# A nanobody against a cell division protein

The starting design is a nanobody that meets its target, a cell division protein, with all three CDR loops and part of its framework.

Target sequence: MNTFDKVKQIAEANKEGFTISLLDFQTPKNGYCVAMKMTQDSFGDEGLKRVIEIAKQSTYVVGGWYDNQSKRFYYDCVMIVEELQAALSLGRANEQLAIFDIGNANVIEL

Starting nanobody: QVQLQESGGGLVQAGGSLRLSCAASGSLSSLSIMGWYRQAPGKQREFVAISYGDVTDSAGSVKGRFTISRDNAKNTVYLQMNSLEPEDTAVYYCNVERGLEYYWGQGTQVTVSA

Folding the sequences together gives this model.
Amino acid sequence: MNTFDKVKQIAEANKEGFTISLLDFQTPKNGYCVAMKMTQDSFGDEGLKRVIEIAKQSTYVVGGWYDNQSKRFYYDCVMIVEELQAALSLGRANEQLAIFDIGNANVIEL
Amino acid sequence: QVQLQESGGGLVQAGGSLRLSCAASGSLSSLSIMGWYRQAPGKQREFVAISYGDVTDSAGSVKGRFTISRDNAKNTVYLQMNSLEPEDTAVYYCNVERGLEYYWGQGTQVTVSA
Repeated sequence: MNTFDKVKQIAEANKEGFTISLLDFQTPKNGYCVAMKMTQDSFGDEGLKRVIEIAKQSTYVVGGWYDNQSKRFYYDCVMIVEELQAALSLGRANEQLAIFDIGNANVIEL
Repeated sequence: QVQLQESGGGLVQAGGSLRLSCAASGSLSSLSIMGWYRQAPGKQREFVAISYGDVTDSAGSVKGRFTISRDNAKNTVYLQMNSLEPEDTAVYYCNVERGLEYYWGQGTQVTVSA
């Protein structure tokens, strides 16, 4: 099963949201999720292909979620940042409205 | 795996400048996240500056004094440290994030004397 098929299988099983490493398909337990601006509005099969290519050149981390309003699966190349101030800096630099604190399951608005 | 080698630390008088370098080995791209952190004795490691692609930012305490830059052809990130203060005394670490793992250098000591 290639990377695209494996990520799509995980996404379909986790419509509420997922974040995985492309290196070992593990889910992060700690840190802060910050989406990369350059993958904004990436959805569907073509969006996933683009996000995977970008992640392979950067973080090797992909996330996604299904939006019931638009009926689209959105994908992101994700930075998992250990330190809060670095995550806040990257979130603002990537024009994100929020970042996610994995360990506390908490959204931090910017 | 990624290996990081820091250099450029040393002793400098307050008001002086230093330029730190961190060379990365392995397969990295301009989109790889590279950063600088520091740890003073008895304190937690703290964020200094970060770079990915053309994006850069720095901690508020060093903004305007420290500038991160990178030479992607050399897989190297730099920290230009100006107007140094004794409070900047710390071991400075370079890091790279890849997958869910963080790769750290050995650190380079910066000591700022009054």

All structures here are predicted, and every binding outcome is computed from them rather than measured. Residues are numbered sequentially along each chain, not by an antibody scheme.

CDR1 lies against target Gln57, Ser58 and Met79. CDR2 and framework Phe47 cover the target helix spanning Gln85 to Asn94. In CDR3, Gly99 makes a backbone-to-backbone hydrogen bond with target Thr59, while Tyr102 reaches target Ile80 and Glu82.

## CDR1 and the neighbouring loops

Leu31Gln + Glu97Leu leaves the prediction about level, so the starting design remains the running best. Binder Gln31 keeps target Ser58 but gives up leucine's contacts with Met38 and Gln57, while binder Leu97 adds target Met79. A hydrophobic loss and gain may cancel.

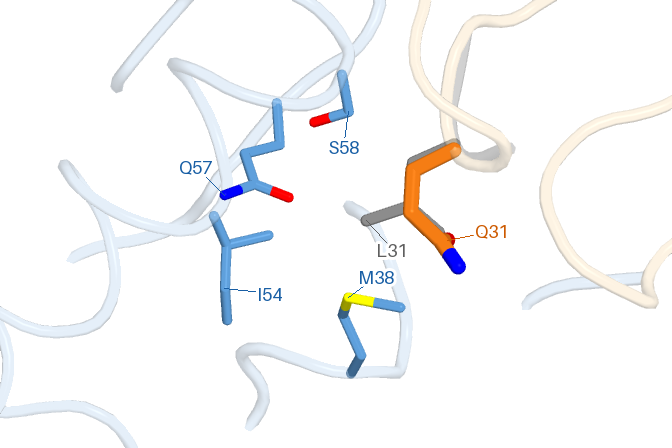
Leu31Gln, with the old side chain in gray, the new in orange, and target Met38, Ile54, Gln57 and Ser58 in blue. Here and below, any dashes link polar atoms that lie close in one sampled model; only those that persist from model to model count as bonds in the text.

Ser29Asp + Leu31Arg + Tyr52Phe also scores about the same and is not kept. The binder loses hydrogen bonds to target Gln57, Asn94 and Thr59. New CDR2 contacts with target Ala86 and Ala93 may compensate.

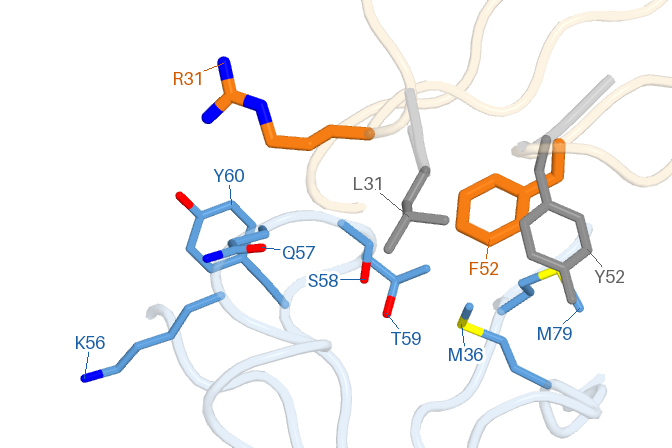
Tyr52Phe and Leu31Arg beside target Met36, Gln57, Ser58, Thr59 and Met79.

Ser29Lys + Tyr52Gln + Leu100Asn comes out ahead in the prediction and becomes the running best. Binder Lys29 rests against target Gln57 in place of serine's hydrogen bond. Binder Gln52 retains only target Met36 and Met79, and binder Asn100 only target Pro28. These mostly reduced contacts do not explain the gain, and no single mutation can be credited.

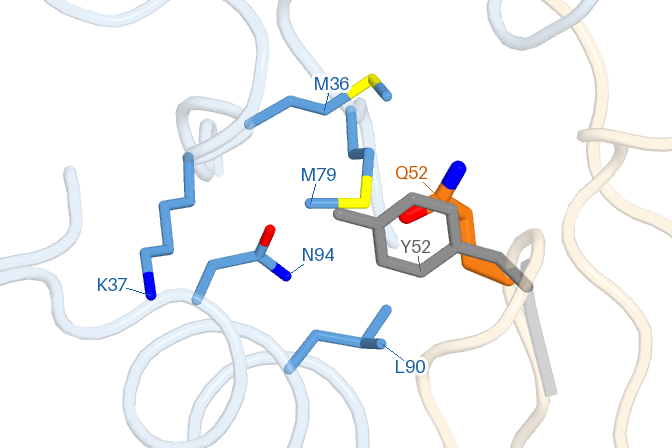
Tyr52Gln among target Met36, Met79, Leu90 and Asn94.

## CDR3 near target Thr59 and Ile80

Ser32Asn + Arg98His + Gly99Ser is far inferior by the score, and the binder can no longer be placed reliably. In the running best, Arg98 leans on target Tyr60 and Gly99 bonds to target Thr59. Disturbing this closely fitted stretch is a plausible cause.

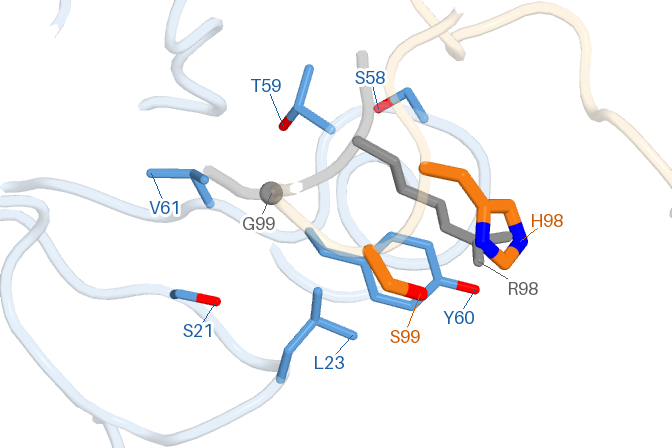
Gly99Ser and Arg98His laid onto the earlier design's pose, near target Ser21, Leu23, Thr59 and Tyr60.

Ile50Leu + Gly99Ala is predicted to bind more weakly. Binder Leu50 adds target Ala86, and binder Ala99 adds target Leu23 while keeping the Thr59 bond. The contacts do not account for the decline, though the loop may prefer a backbone shape that glycine adopts more easily.

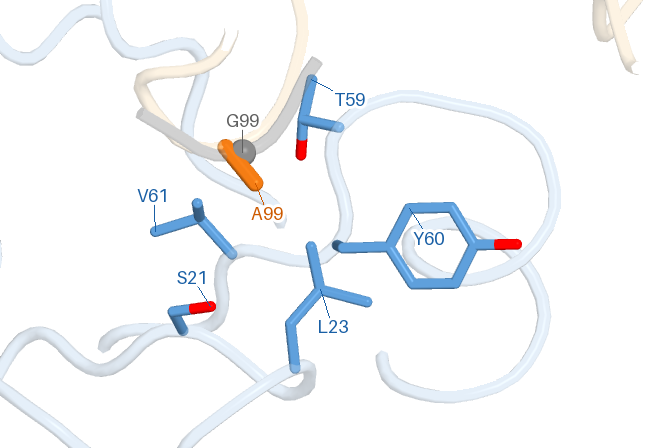
Gly99Ala with target Ser21, Leu23, Thr59, Tyr60 and Val61.

Glu97Met makes no appreciable predicted difference and is not carried forward. It removes a negative charge near target Glu82 and extends contact from target Val81 to Thr59, Met79 and Ile80. Neither charge relief nor extra packing appears sufficient here.

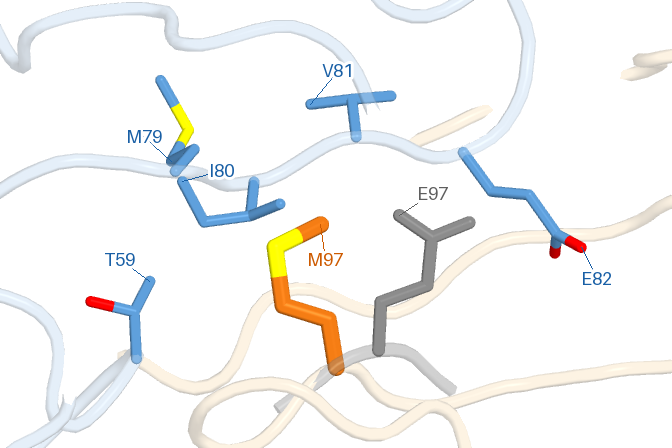
Glu97Met beside target Thr59, Met79, Ile80, Val81 and Glu82.

## The flanks of the interface

Leu31Lys + Asp57Gly falls far behind in the prediction, with no dependable binding geometry. Binder Leu31 previously lay against target Gln57 and Ser58, and binder Asp57 hydrogen-bonded to target Ser89. Either adding charge at the first site or removing the side chain at the second could be responsible.

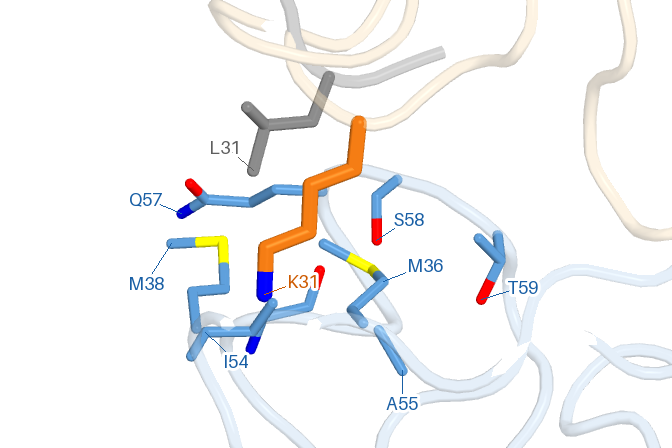
Leu31Lys laid onto the earlier design's pose, near target Met38, Gln57 and Ser58.

For Val55Ala + Asn100Arg + Tyr102Phe, the predicted effect is strongly negative and the binder's placement is uncertain. Binder Val55 only grazed the target helix, whereas Asn100 and Tyr102 met target Pro28 and Glu82, respectively. Arginine's bulk or the missing tyrosine hydroxyl may matter, but neither is isolated.

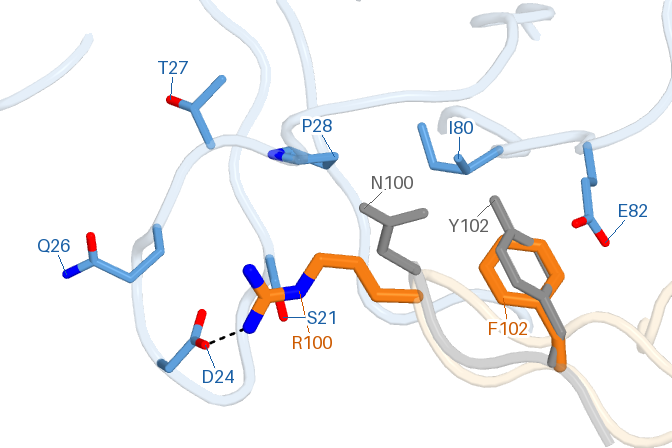
Asn100Arg and Tyr102Phe with target Gln26, Pro28, Ile80 and Glu82.

Lys29Leu + Glu97Gln + Glu101Tyr is inferior by the score. Binder Leu29 still contacts target Gln57, Gln97 gains a hydrogen bond to the target's Ile80 backbone, and Tyr101 settles against target Leu23. These apparently useful contacts leave the result unexplained.

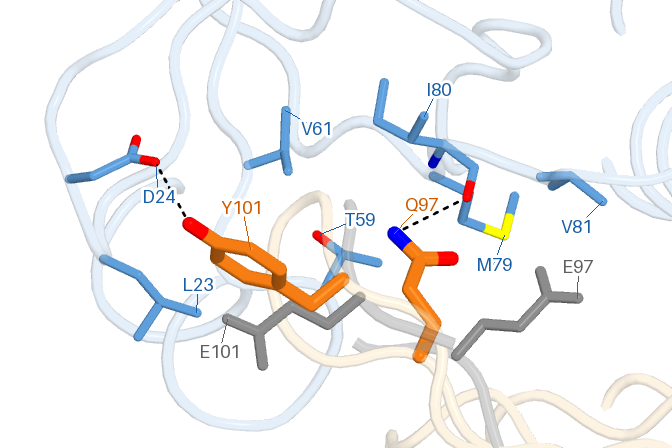
Glu97Gln and Glu101Tyr near target Leu23, Met79, Ile80 and Val81.

Ser32Asp + Asp57Tyr is predicted to weaken binding greatly, and no trustworthy complex emerges. A bulky ring replaces the carboxylate bonded to target Ser89, while a charge appears near target Gln57 and Ser58. Either could upset the fit.

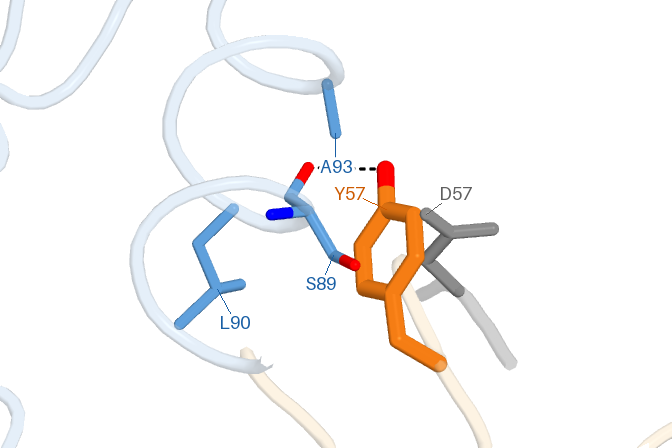
Asp57Tyr facing target Ser89, Leu90 and Ala93.

## The target's Met79 strand and adjoining helix

Glu97Arg + Gly99Ser comes out far behind in the prediction, without a reliable placement. Arginine might be expected to complement target Glu82, yet no benefit shows. Both variants containing Gly99Ser fare badly, which casts suspicion on the serine without isolating it.

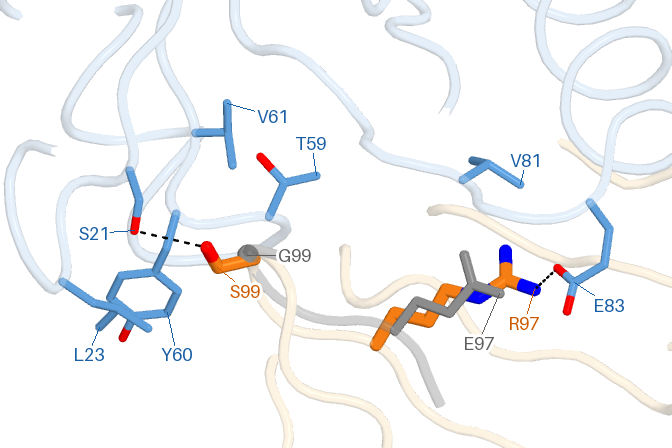
Gly99Ser and Glu97Arg with target Thr59, Tyr60, Val81 and Glu83.

Ile33Thr + Ile50Asn + Tyr102Thr is predicted to bind much more weakly, and its orientation is unresolved. The replaced side chains contacted target Met79, Leu90 and Glu82, respectively. Polar replacements for the isoleucines probably suit the hydrophobic patch poorly, and threonine lacks tyrosine's reach.

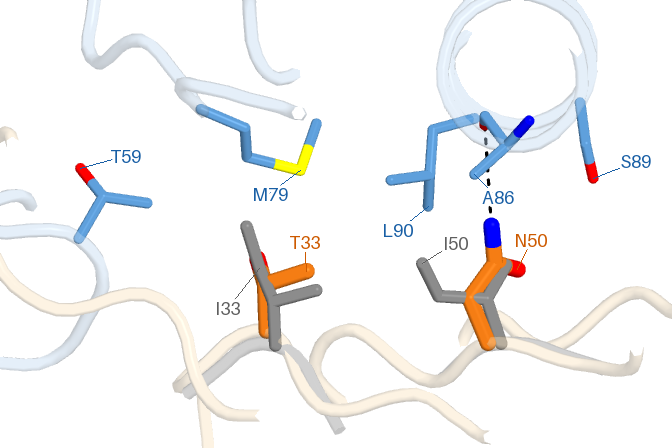
Ile50Asn and Ile33Thr beside target Thr59, Met79, Ala86 and Leu90.

Asp57Glu + Glu97Thr is superior by the score and becomes the running best. The longer binder Glu57 gives up the hydrogen bond to target Ser89 but lies along both Ser89 and Ala93. Binder Thr97 just brushes target Ile80 and removes the like charge near Glu82. Binder Tyr102 gains contact with target Ile80 and Val81 and bonds to the Asn30 backbone. The smaller threonine may let this tyrosine settle, though either mutation could supply the gain.

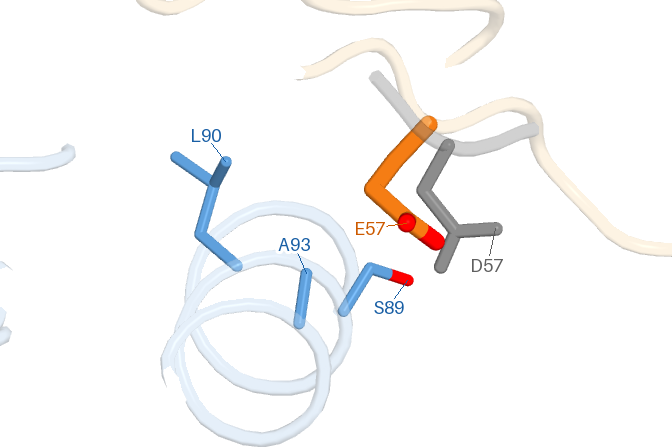
Asp57Glu alongside target Ser89, Leu90 and Ala93.

## The CDR3 turn

Gln52Val + Gly99Leu has a strongly negative predicted effect. Binder Leu99 reaches target Ser21 and Val61 but loses the Thr59 backbone bond, and binder Val52 exchanges target Met79 for Met36 and Ser58. The whole nanobody shifts and its framework contacts rearrange, perhaps to accommodate the leucine.

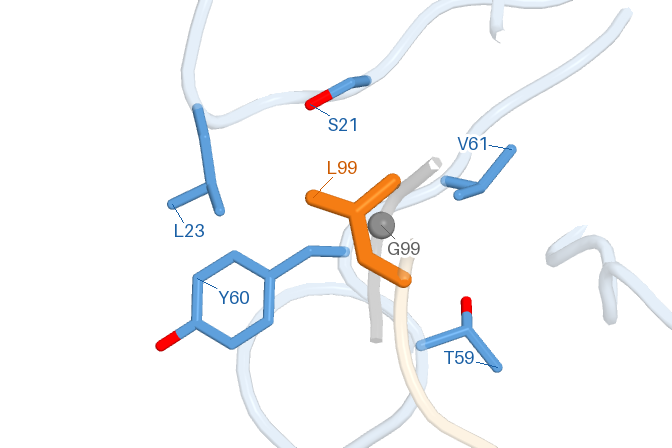
Gly99Leu among target Ser21, Leu23, Thr59, Tyr60 and Val61.

Gly99Pro alone is far inferior by the score. Proline touches target Ser21, Leu23, Tyr60 and Val61, but the Thr59 bond disappears and binder Tyr102 loses its newly gained contacts. Proline has no amide hydrogen and restricts the backbone, which probably distorts the turn.

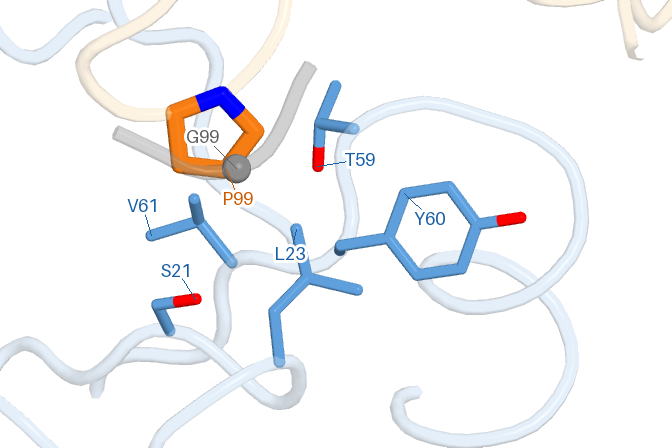
Gly99Pro with target Ser21, Leu23, Thr59, Tyr60 and Val61.

Lys29Ser + Gly99Arg is predicted to weaken binding. Binder Ser29 recovers its hydrogen bond to target Gln57, while binder Arg99 trades the bond to target Thr59 for contact with Leu23 and Tyr60. Side-chain contact again seems a poor substitute for glycine's backbone fit.

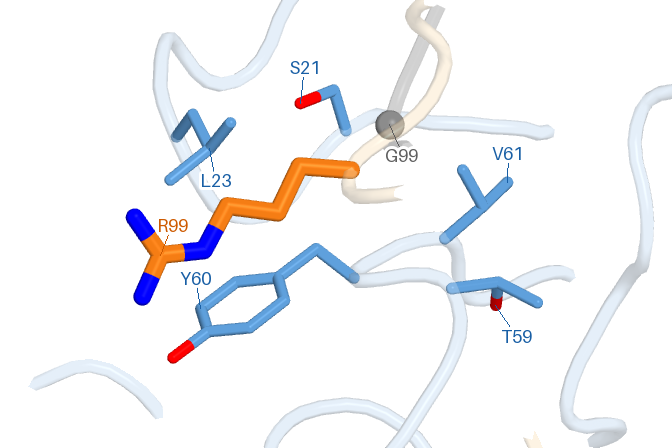
Gly99Arg near target Leu23, Thr59 and Tyr60.

## The patch at target Met79 and Leu90

Ile33Val is predicted to bind more tightly and becomes the running best. One carbon smaller, valine keeps target Met79 and releases Thr59. Binder Thr97 and Asn100 gain hydrogen bonds to the backbones of target Ile80 and Gln26, respectively, and binder Tyr37 reaches target Ala86. The trimming may let neighbouring parts seat better.

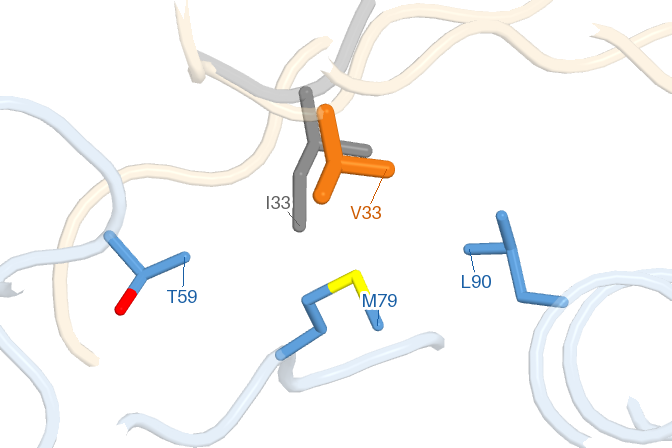
Ile33Val beside target Thr59, Met79 and Leu90.

Ile50Asp + Val55Pro lands far behind in the prediction, with no credible docked arrangement. Aspartate puts a charge where binder Ile50 met target Leu90, probably at a steep desolvation cost. Proline may also reshape CDR2.

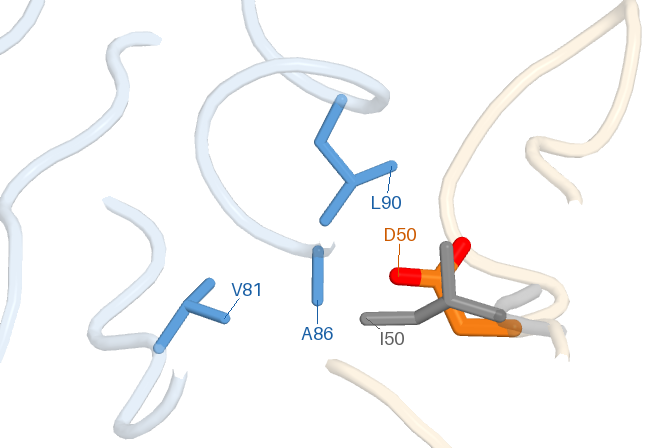
Ile50Asp laid onto the earlier design's pose, near target Val81, Ala86 and Leu90.

## The whole interface

The best design overall carries Ser29Lys + Ile33Val + Tyr52Gln + Asp57Glu + Glu97Thr + Leu100Asn. It is far superior to the start by the score, and its interface is predicted with confidence.

Final nanobody: QVQLQESGGGLVQAGGSLRLSCAASGSLKSLSVMGWYRQAPGKQREFVAISQGDVTESAGSVKGRFTISRDNAKNTVYLQMNSLEPEDTAVYYCNVTRGNEYYWGQGTQVTVSA

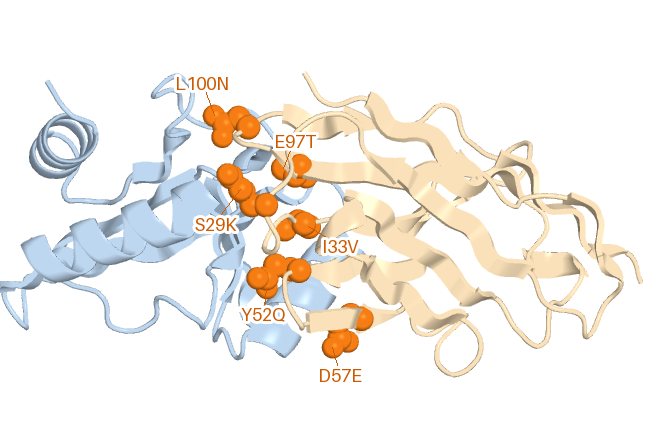
The final complex, with the target pale blue, the binder pale orange and side chains that differ from the start as orange spheres.

The predictions favor glycine at binder position 99, its backbone bonded to target Thr59. Every variant replacing it falls behind, although only proline is tested alone. Around it, they favor small, polar Thr97 and Asn100 bonding to the target backbone, Arg98 against target Leu23 and Tyr60, and Tyr102 spanning target Ile80 to Glu82 while bonding to Asn30.

They also favor aliphatic binder residues: Leu31 at target Ser58, compact Val33 at target Met79, and Ile50 at target Leu90. Framework Tyr37 and Phe47 join binder Glu57 along the target helix, while binder Lys29 and Gln52 offer flexible polar side chains to target Gln57 and Met79, respectively. Among the retained mutations, only Ile33Val has an isolated benefit.

The predictions argue against a side chain at binder position 99 and, more tentatively, against polar residues at 50, glycine or tyrosine at 57, and replacing Tyr102. Added contact alone is a poor guide: this target appears to favor side chains that cover its hydrophobic patch while leaving CDR3 free to bond to its backbone.